# Minibinder design against a bacterial aldehyde-activating protein

The target was a bacterial aldehyde-activating protein, possibly a single domain of it.

Target sequence: MKQEAQCSCGQLKAIVDCEITKTSICHCFECQKRTGSAFGIQIRVEQDKVLIEGGSTTFKRTGDSGGVATFHFCPKCGSTVYWELDGMPGSIVIAAGSFANPKLPSPTFMVYGNRMHHWLTMPESAVEYFMT

Starting binder: QNEKEFISKVKKALKMVEEFSPESGSKEKAEKVIKMIEEIFEFYEKNNKDYDGEYMLVIFDLLEDILDAFEAGDKEKAIKYLKLLAQ

Binding was never measured, and every structure and outcome described here is a computed prediction.

Step 1. With Asp61→Glu and Leu84→Thr in the binder, predicted binding was weaker, and the starting design remained the incumbent. Asp61, on the binder's third helix, had formed salt bridges with target Lys22 and Arg44 and a backbone hydrogen bond to Lys22. The longer glutamate kept Arg44 but lost Lys22, which paired with binder Asp68 instead. Thr84 only grazed target Met88. Since the charge at 61 was unchanged, side-chain length may have mattered.

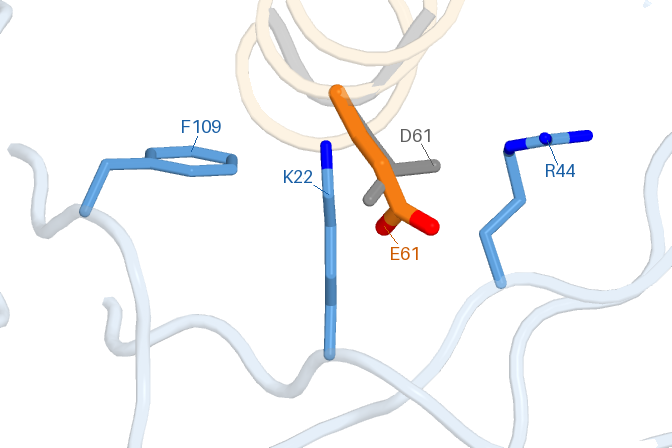
Asp61→Glu beside target Lys22, Arg44 and Phe109, with the old side chain gray, the new one orange and target residues blue, as in all close-ups. Here and below, any dashes link polar atoms that lie close in one sampled model; the description keeps to bonds found in a majority of the models.

Step 2. Glu54→Val and Ile59→Pro lowered predicted affinity and were dropped. Valine still met target Phe71 but gave up the glutamate's salt bridge to target Arg61 and its contact with Ala69. Pro59 touched target Met88 as isoleucine had, although proline inside a helix lacks a backbone hydrogen-bond donor and may have strained it. Either substitution could have been responsible.

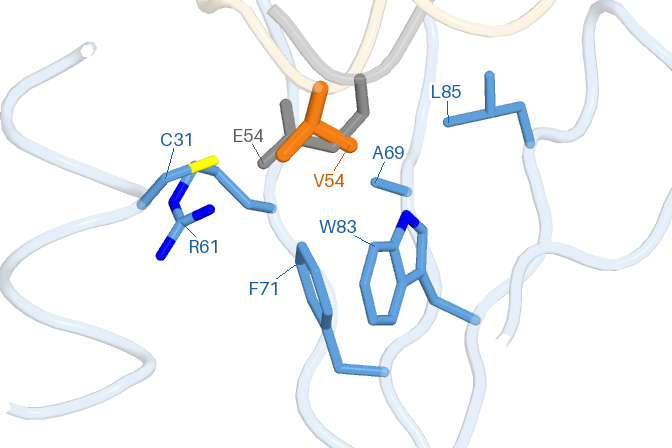
Glu54→Val with target Arg61, Ala69 and Phe71.

Step 3. Glu45→Tyr and Lys80→Leu were expected to hurt binding, so the incumbent stood. On the second helix, position 45 moved from target Tyr129 to Phe130, gaining a hydrogen bond to its backbone. On the fourth, leucine found nothing to replace the lysine's salt bridge with target Glu46. That loss may have outweighed the new contacts.

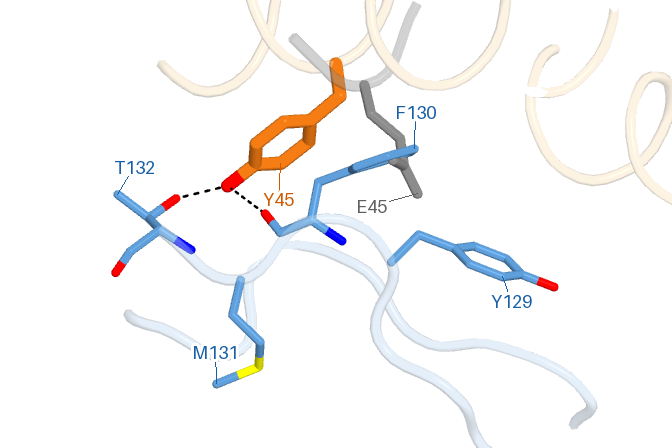
Glu45→Tyr near target Tyr129 and Phe130.

Step 4. After Glu64→Leu and Leu85→Met, predicted binding was weaker, and neither was kept. Binder Glu64 had lain against target Phe109 and Tyr129 while forming a salt bridge to Lys22 and hydrogen bonds to Thr108 and Tyr129. Leucine preserved only the nonpolar contact. Met85 sat more firmly against target Met88, apparently too little compensation.

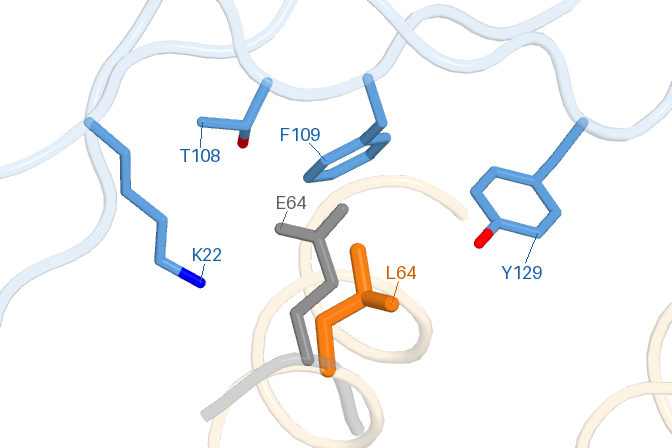
Glu64→Leu among target Lys22, Thr108, Phe109 and Tyr129.

Step 5. With Lys49→His and Leu57→Val, predicted binding was stronger, and this design became the incumbent. Leu57 had touched target Cys26, Gln42, Phe109 and Val111; the smaller valine kept Gln42 and Phe109. His49, in the loop before the third helix, only brushed target Ser65, while nearby binder Asp52 gained a salt bridge to target Arg61. A smaller residue at 57 may have let the helix settle better, but the substitutions were not tested separately.

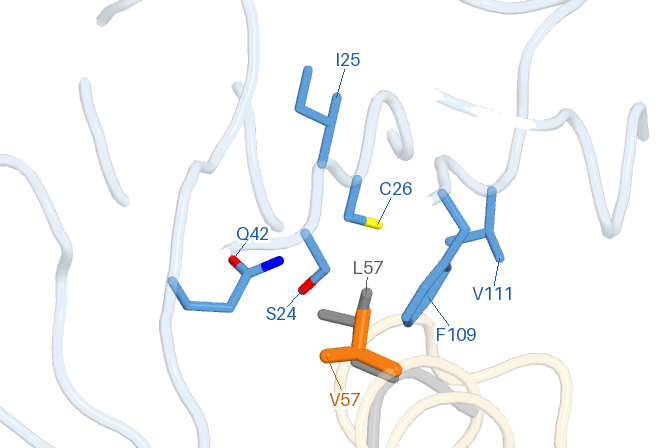
Leu57→Val with target Cys26, Gln42, Phe109 and Val111.

Step 6. Glu45→Ile and Val57→Met gave lower predicted affinity and were discarded. Position 45 was marginal both before and after, with isoleucine just reaching target Tyr129. Methionine kept target Gln42 and traded Phe109 for Cys26. Together with the earlier leucine, this suggested that a compact side chain suited position 57 better than a long one.

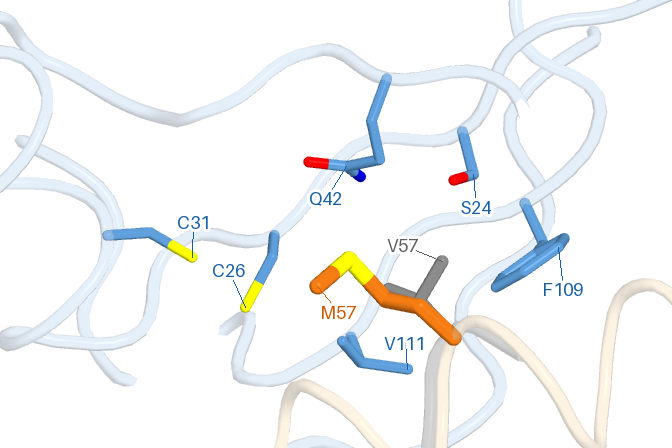
Val57→Met near target Cys26, Gln42 and Phe109.

Step 7. Predicted binding was much weaker with Val58→Thr and Tyr81→Trp, and the incumbent stayed. Threonine touched the same target residues as valine (Arg44, Leu85 and Met88) but brought a hydroxyl into a largely nonpolar site, where shedding water could be costly. Trp81 retained a hydrogen bond to target Glu46 without lying against it as tyrosine had. These modest contact changes did not explain the size of the drop.

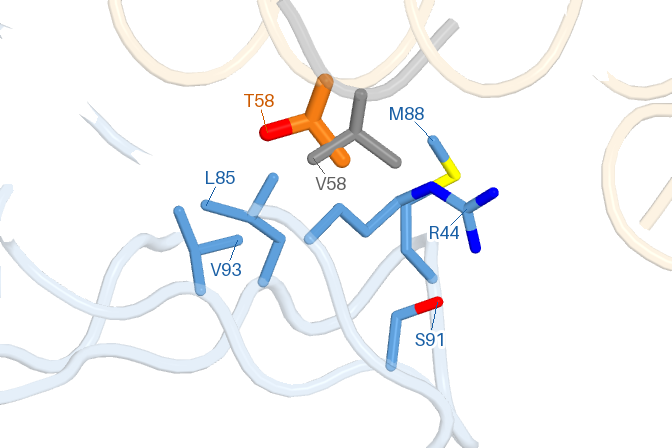
Val58→Thr beside target Arg44, Leu85 and Met88.

Step 8. Glu64→Ala and Gln87→Ile were expected to hurt binding and were not adopted. Alanine lost the glutamate's polar bonds and its contact with the target's aromatic rings, leaving only a faint touch on Lys22. Binder Asp61 also lost its backbone hydrogen bond to that lysine. Position 87 met target Pro89 either way, making position 64 the likelier cause.

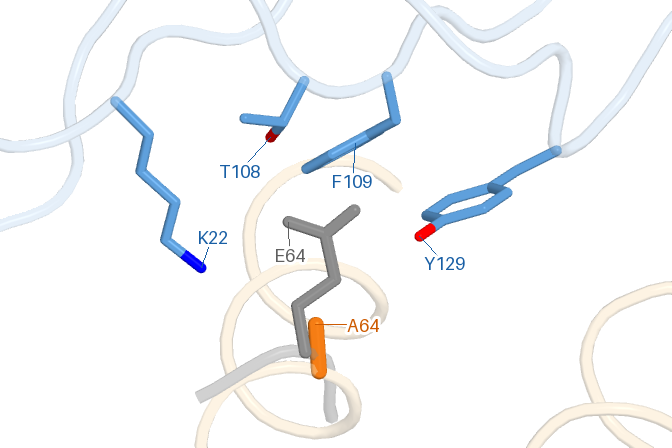
Glu64→Ala with target Lys22, Thr108, Phe109 and Tyr129.

Step 9. Glu54→Ser and Tyr55→Asn weakened predicted binding, leaving the incumbent in place. Tyr55 had stretched across target Gly67, Val68, Leu85, Gly87 and Met88, hydrogen bonding to the backbone of Val68, Asp86 and Gly87. The short asparagine reached only Leu85. Serine kept target Phe71 and added Trp83 but lost the Arg61 salt bridge. Both losses plausibly contributed.

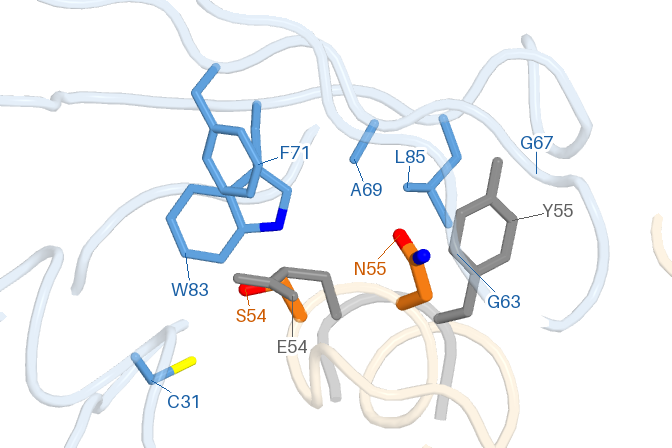
Tyr55→Asn and Glu54→Ser near target Gly67, Phe71, Trp83 and Leu85.

Step 10. With Asn48→Gln and Ile59→Trp, predicted affinity was far lower, and both were rejected. Gln48 made fuller contact with target Phe130 than asparagine had, and Trp59, like isoleucine, touched only target Met88. The bulky indole may have fitted poorly, but the contacts themselves offered no explanation.

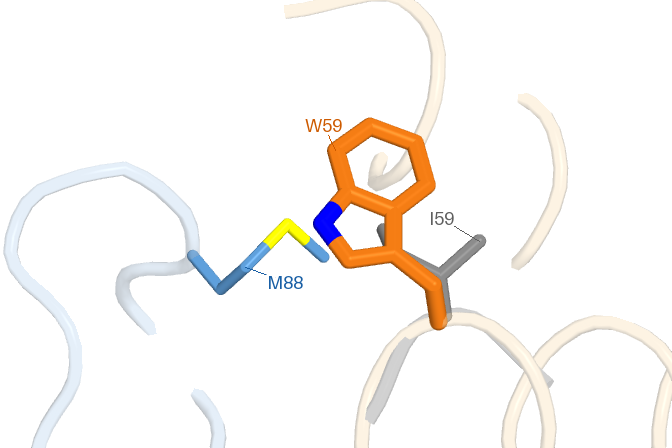
Ile59→Trp beside target Met88.

Step 11. Asp50→Gln and Phe60→Val led to weaker predicted binding and were set aside. Phe60 had rested on target Phe109, Val111 and Tyr129. Valine exchanged Val111 for Phe130, and binder Glu64 lost its hold on target Tyr129. Position 50 shifted from grazing target Ser65 to grazing Asp64 and Tyr112. The phenyl ring probably filled this hydrophobic patch better and helped keep the target's tyrosine in place.

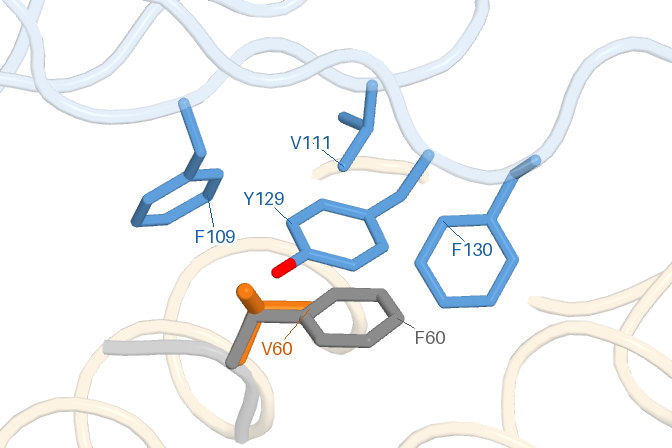
Phe60→Val with target Phe109, Val111, Tyr129 and Phe130.

Step 12. With Ser21→Asp and Gly53→Pro, predicted affinity was higher, and both were carried into a new incumbent. Position 21 had no lasting target contact in either form. At the start of the third helix, proline turned the glycine's glancing contacts with target Cys28 and Tyr112 into firm ones. Binder Tyr51 gained Cys28 and a hydrogen bond to the backbone of target Phe29, though its backbone bond to Tyr112 and the salt bridge from binder Asp52 to target Arg61 disappeared. Proline is well tolerated at a helix start and may have stiffened the junction with the loop, making it the likelier contributor.

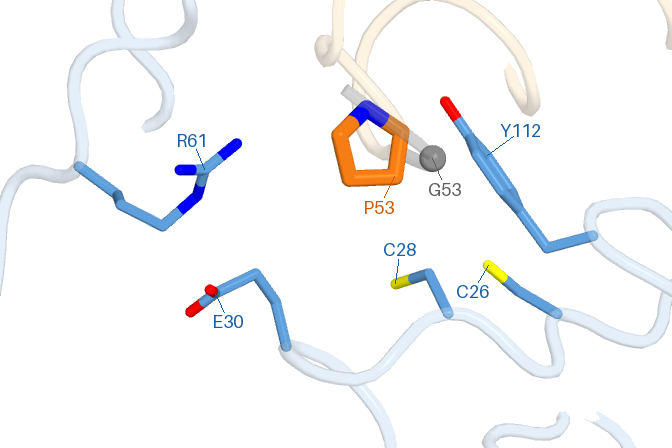
Gly53→Pro near target Cys26, Cys28 and Tyr112.

Step 13. Met56→Leu and Glu64→Phe were expected to hurt binding, and the incumbent was retained. Leucine preserved the methionine's contacts with target Val111, Tyr112 and Phe130. Phenylalanine lay against target Phe109 and Tyr129 but could form neither the salt bridge nor the hydrogen bonds of glutamate. Binder Asp61 again lost its backbone bond to target Lys22.

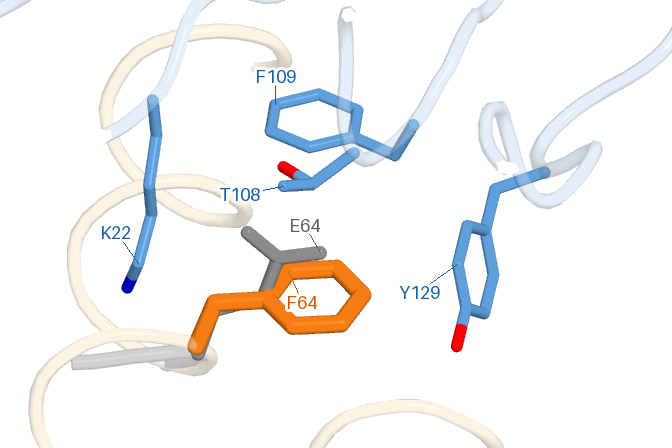
Glu64→Phe among target Lys22, Thr108, Phe109 and Tyr129.

Step 14. Asn48→Ser and Tyr51→Glu made predicted binding far weaker and were dropped. The binder could no longer be placed reliably, so the new contacts were unknown. Asn48 had only skimmed target Phe130. Tyr51, by contrast, had touched target Cys28, Glu30, Asp64, Tyr112 and Arg115 and hydrogen bonded to Phe29, Glu30 and Asp64. Removing that ring and putting a negative charge near the target's acidic residues was the more probable cause.

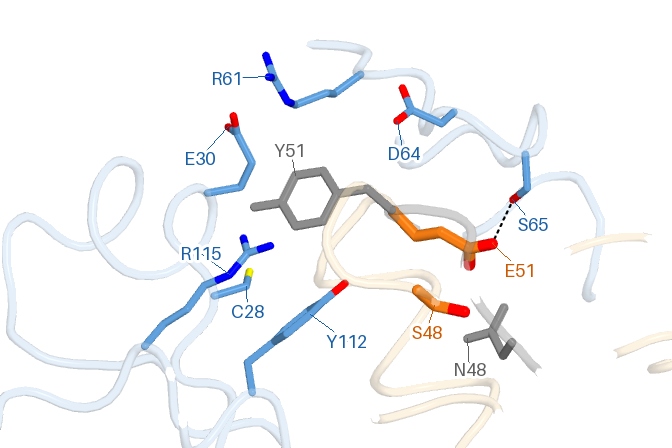
Tyr51→Glu and Asn48→Ser with target Cys28, Glu30, Asp64, Tyr112 and Arg115.

Step 15. Predicted affinity fell with Leu62→Val and Glu64→Phe, and neither was carried forward. Valine still touched target Arg44, as leucine had. Phe64 spread across target Thr108, Phe109, Val127 and Tyr129, yet this broader contact apparently did not repay the loss of the glutamate's polar bonds.

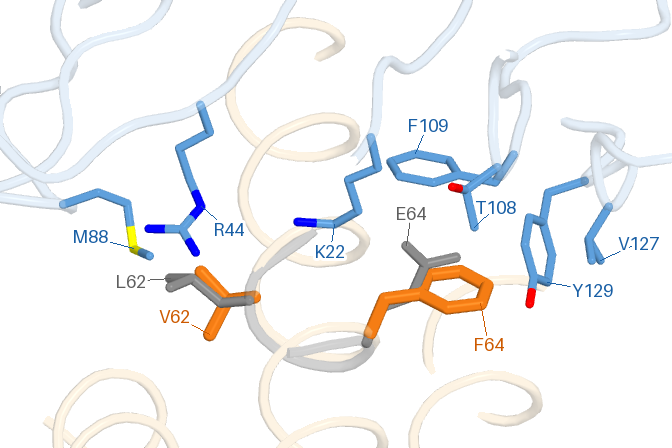
Glu64→Phe and Leu62→Val near target Lys22, Arg44, Thr108, Phe109, Val127 and Tyr129.

Step 16. Asn48→Ser with Glu64→Phe gave weaker predicted binding, so the incumbent held. Serine grazed target Phe130 much as asparagine had, while Phe64 kept the aromatic neighbors and lost the polar bonds. Phenylalanine had now fared worse with three different partners, which strongly implicated it. The binder also kept a defined position despite Ser48, pointing to Tyr51→Glu as the main problem in step 14.

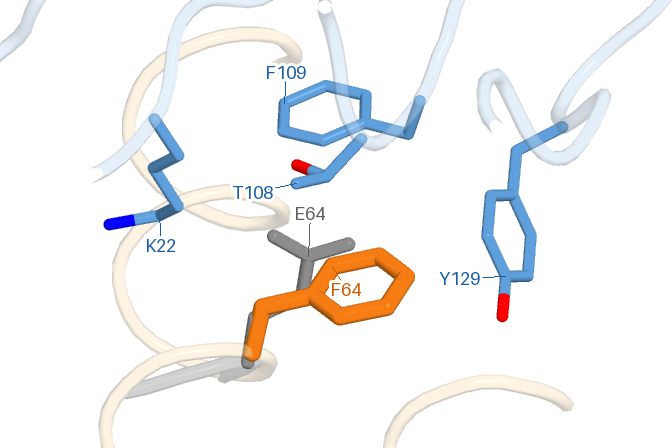
Glu64→Phe beside target Lys22, Thr108, Phe109 and Tyr129.

Step 17. Glu54→Phe and Glu64→Ile were expected to hurt binding and were not retained. Phe54 touched target Glu30, Cys31, Arg61, Phe71 and Trp83, a wider footprint than the glutamate's, and binder Asp52 took over the salt bridge to Arg61. Ile64 met target Lys22 and Phe109 without any polar bond. Binder Tyr51 also lost target Cys28 and its bond to Phe29. Added nonpolar surface again seemed a poor exchange for well-placed carboxylates.

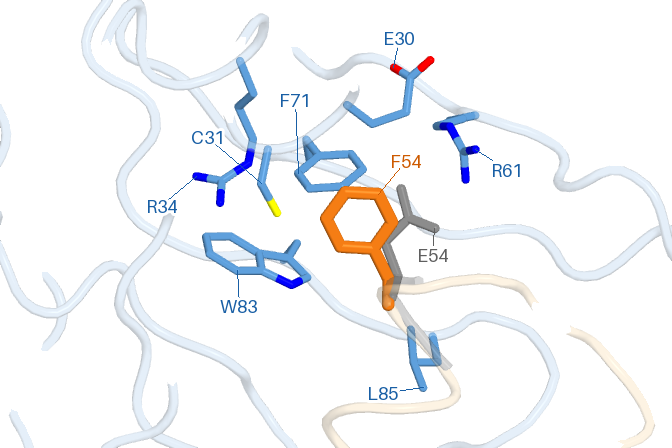
Glu54→Phe with target Glu30, Cys31, Arg61, Phe71 and Trp83.

Step 18. With Met56→Trp and Phe60→Leu, predicted binding was much weaker, and the incumbent was unchanged. Tryptophan kept target Tyr112 and reached Met131 but left Val111 and Phe130. Leucine kept target Phe109 and Tyr129 and likewise left Val111. As with valine at 60, binder Glu64 lost target Tyr129. Enlarging one residue while shrinking its neighbor on the next helical turn probably spoiled the fit around Val111.

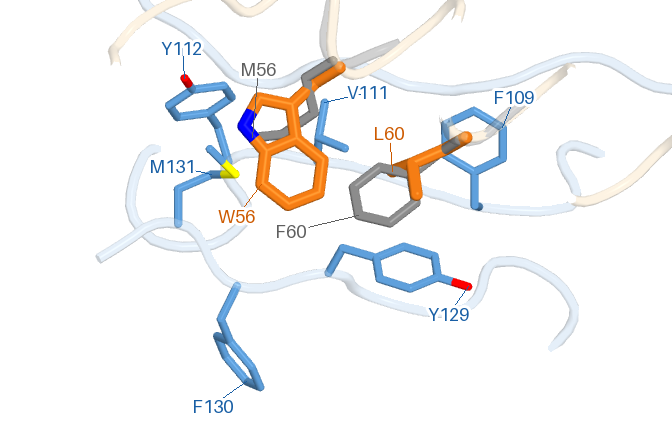
Phe60→Leu and Met56→Trp near target Phe109, Val111, Tyr112, Tyr129, Phe130 and Met131.

The best design was that of step 12, carrying Ser21→Asp, Lys49→His, Gly53→Pro and Leu57→Val. Its predicted binding was much stronger than that of the starting binder, and its interface was modelled with confidence.

Final binder: QNEKEFISKVKKALKMVEEFDPESGSKEKAEKVIKMIEEIFEFYEKNNHDYDPEYMVVIFDLLEDILDAFEAGDKEKAIKYLKLLAQ

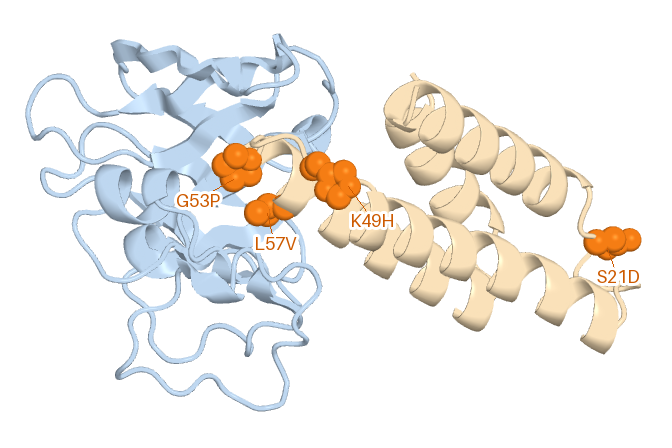
The whole final complex, with the target pale blue, the binder pale orange and the side chains that differed from the start as orange spheres.

The predictions favored an interface carried by the binder's third helix and the loop leading into it, although paired substitutions left each individual preference an inference. At the loop end, they favored tyrosine at 51 against target Cys28 to Glu30, and proline at 53 against target Cys28 and Tyr112. Binder Asp52, never varied, hydrogen bonded to target Asp64 and Ser65. Along the helix, the preferred residues were tyrosine at 55 for its reach to the target backbone, compact valines at 57 and 58, isoleucine at 59 beside target Met88, and methionine at 56 with phenylalanine at 60 over target Val111.

Around these, the predictions favored matched charges: binder Glu54 with target Arg61, binder Asp61 and the unvaried Asp65 with target Lys22 and Arg44, and binder Lys80 with target Glu46, which also bonded to binder Tyr81. The best-supported preference was glutamate at 64, linking target Lys22, Thr108 and Tyr129. The changes to avoid, on these predictions, were nonpolar replacements for those charges, an acid at 51, a polar residue at 58, proline at 59, smaller side chains at 55 or 60, and tryptophan at 56, 59 or 81.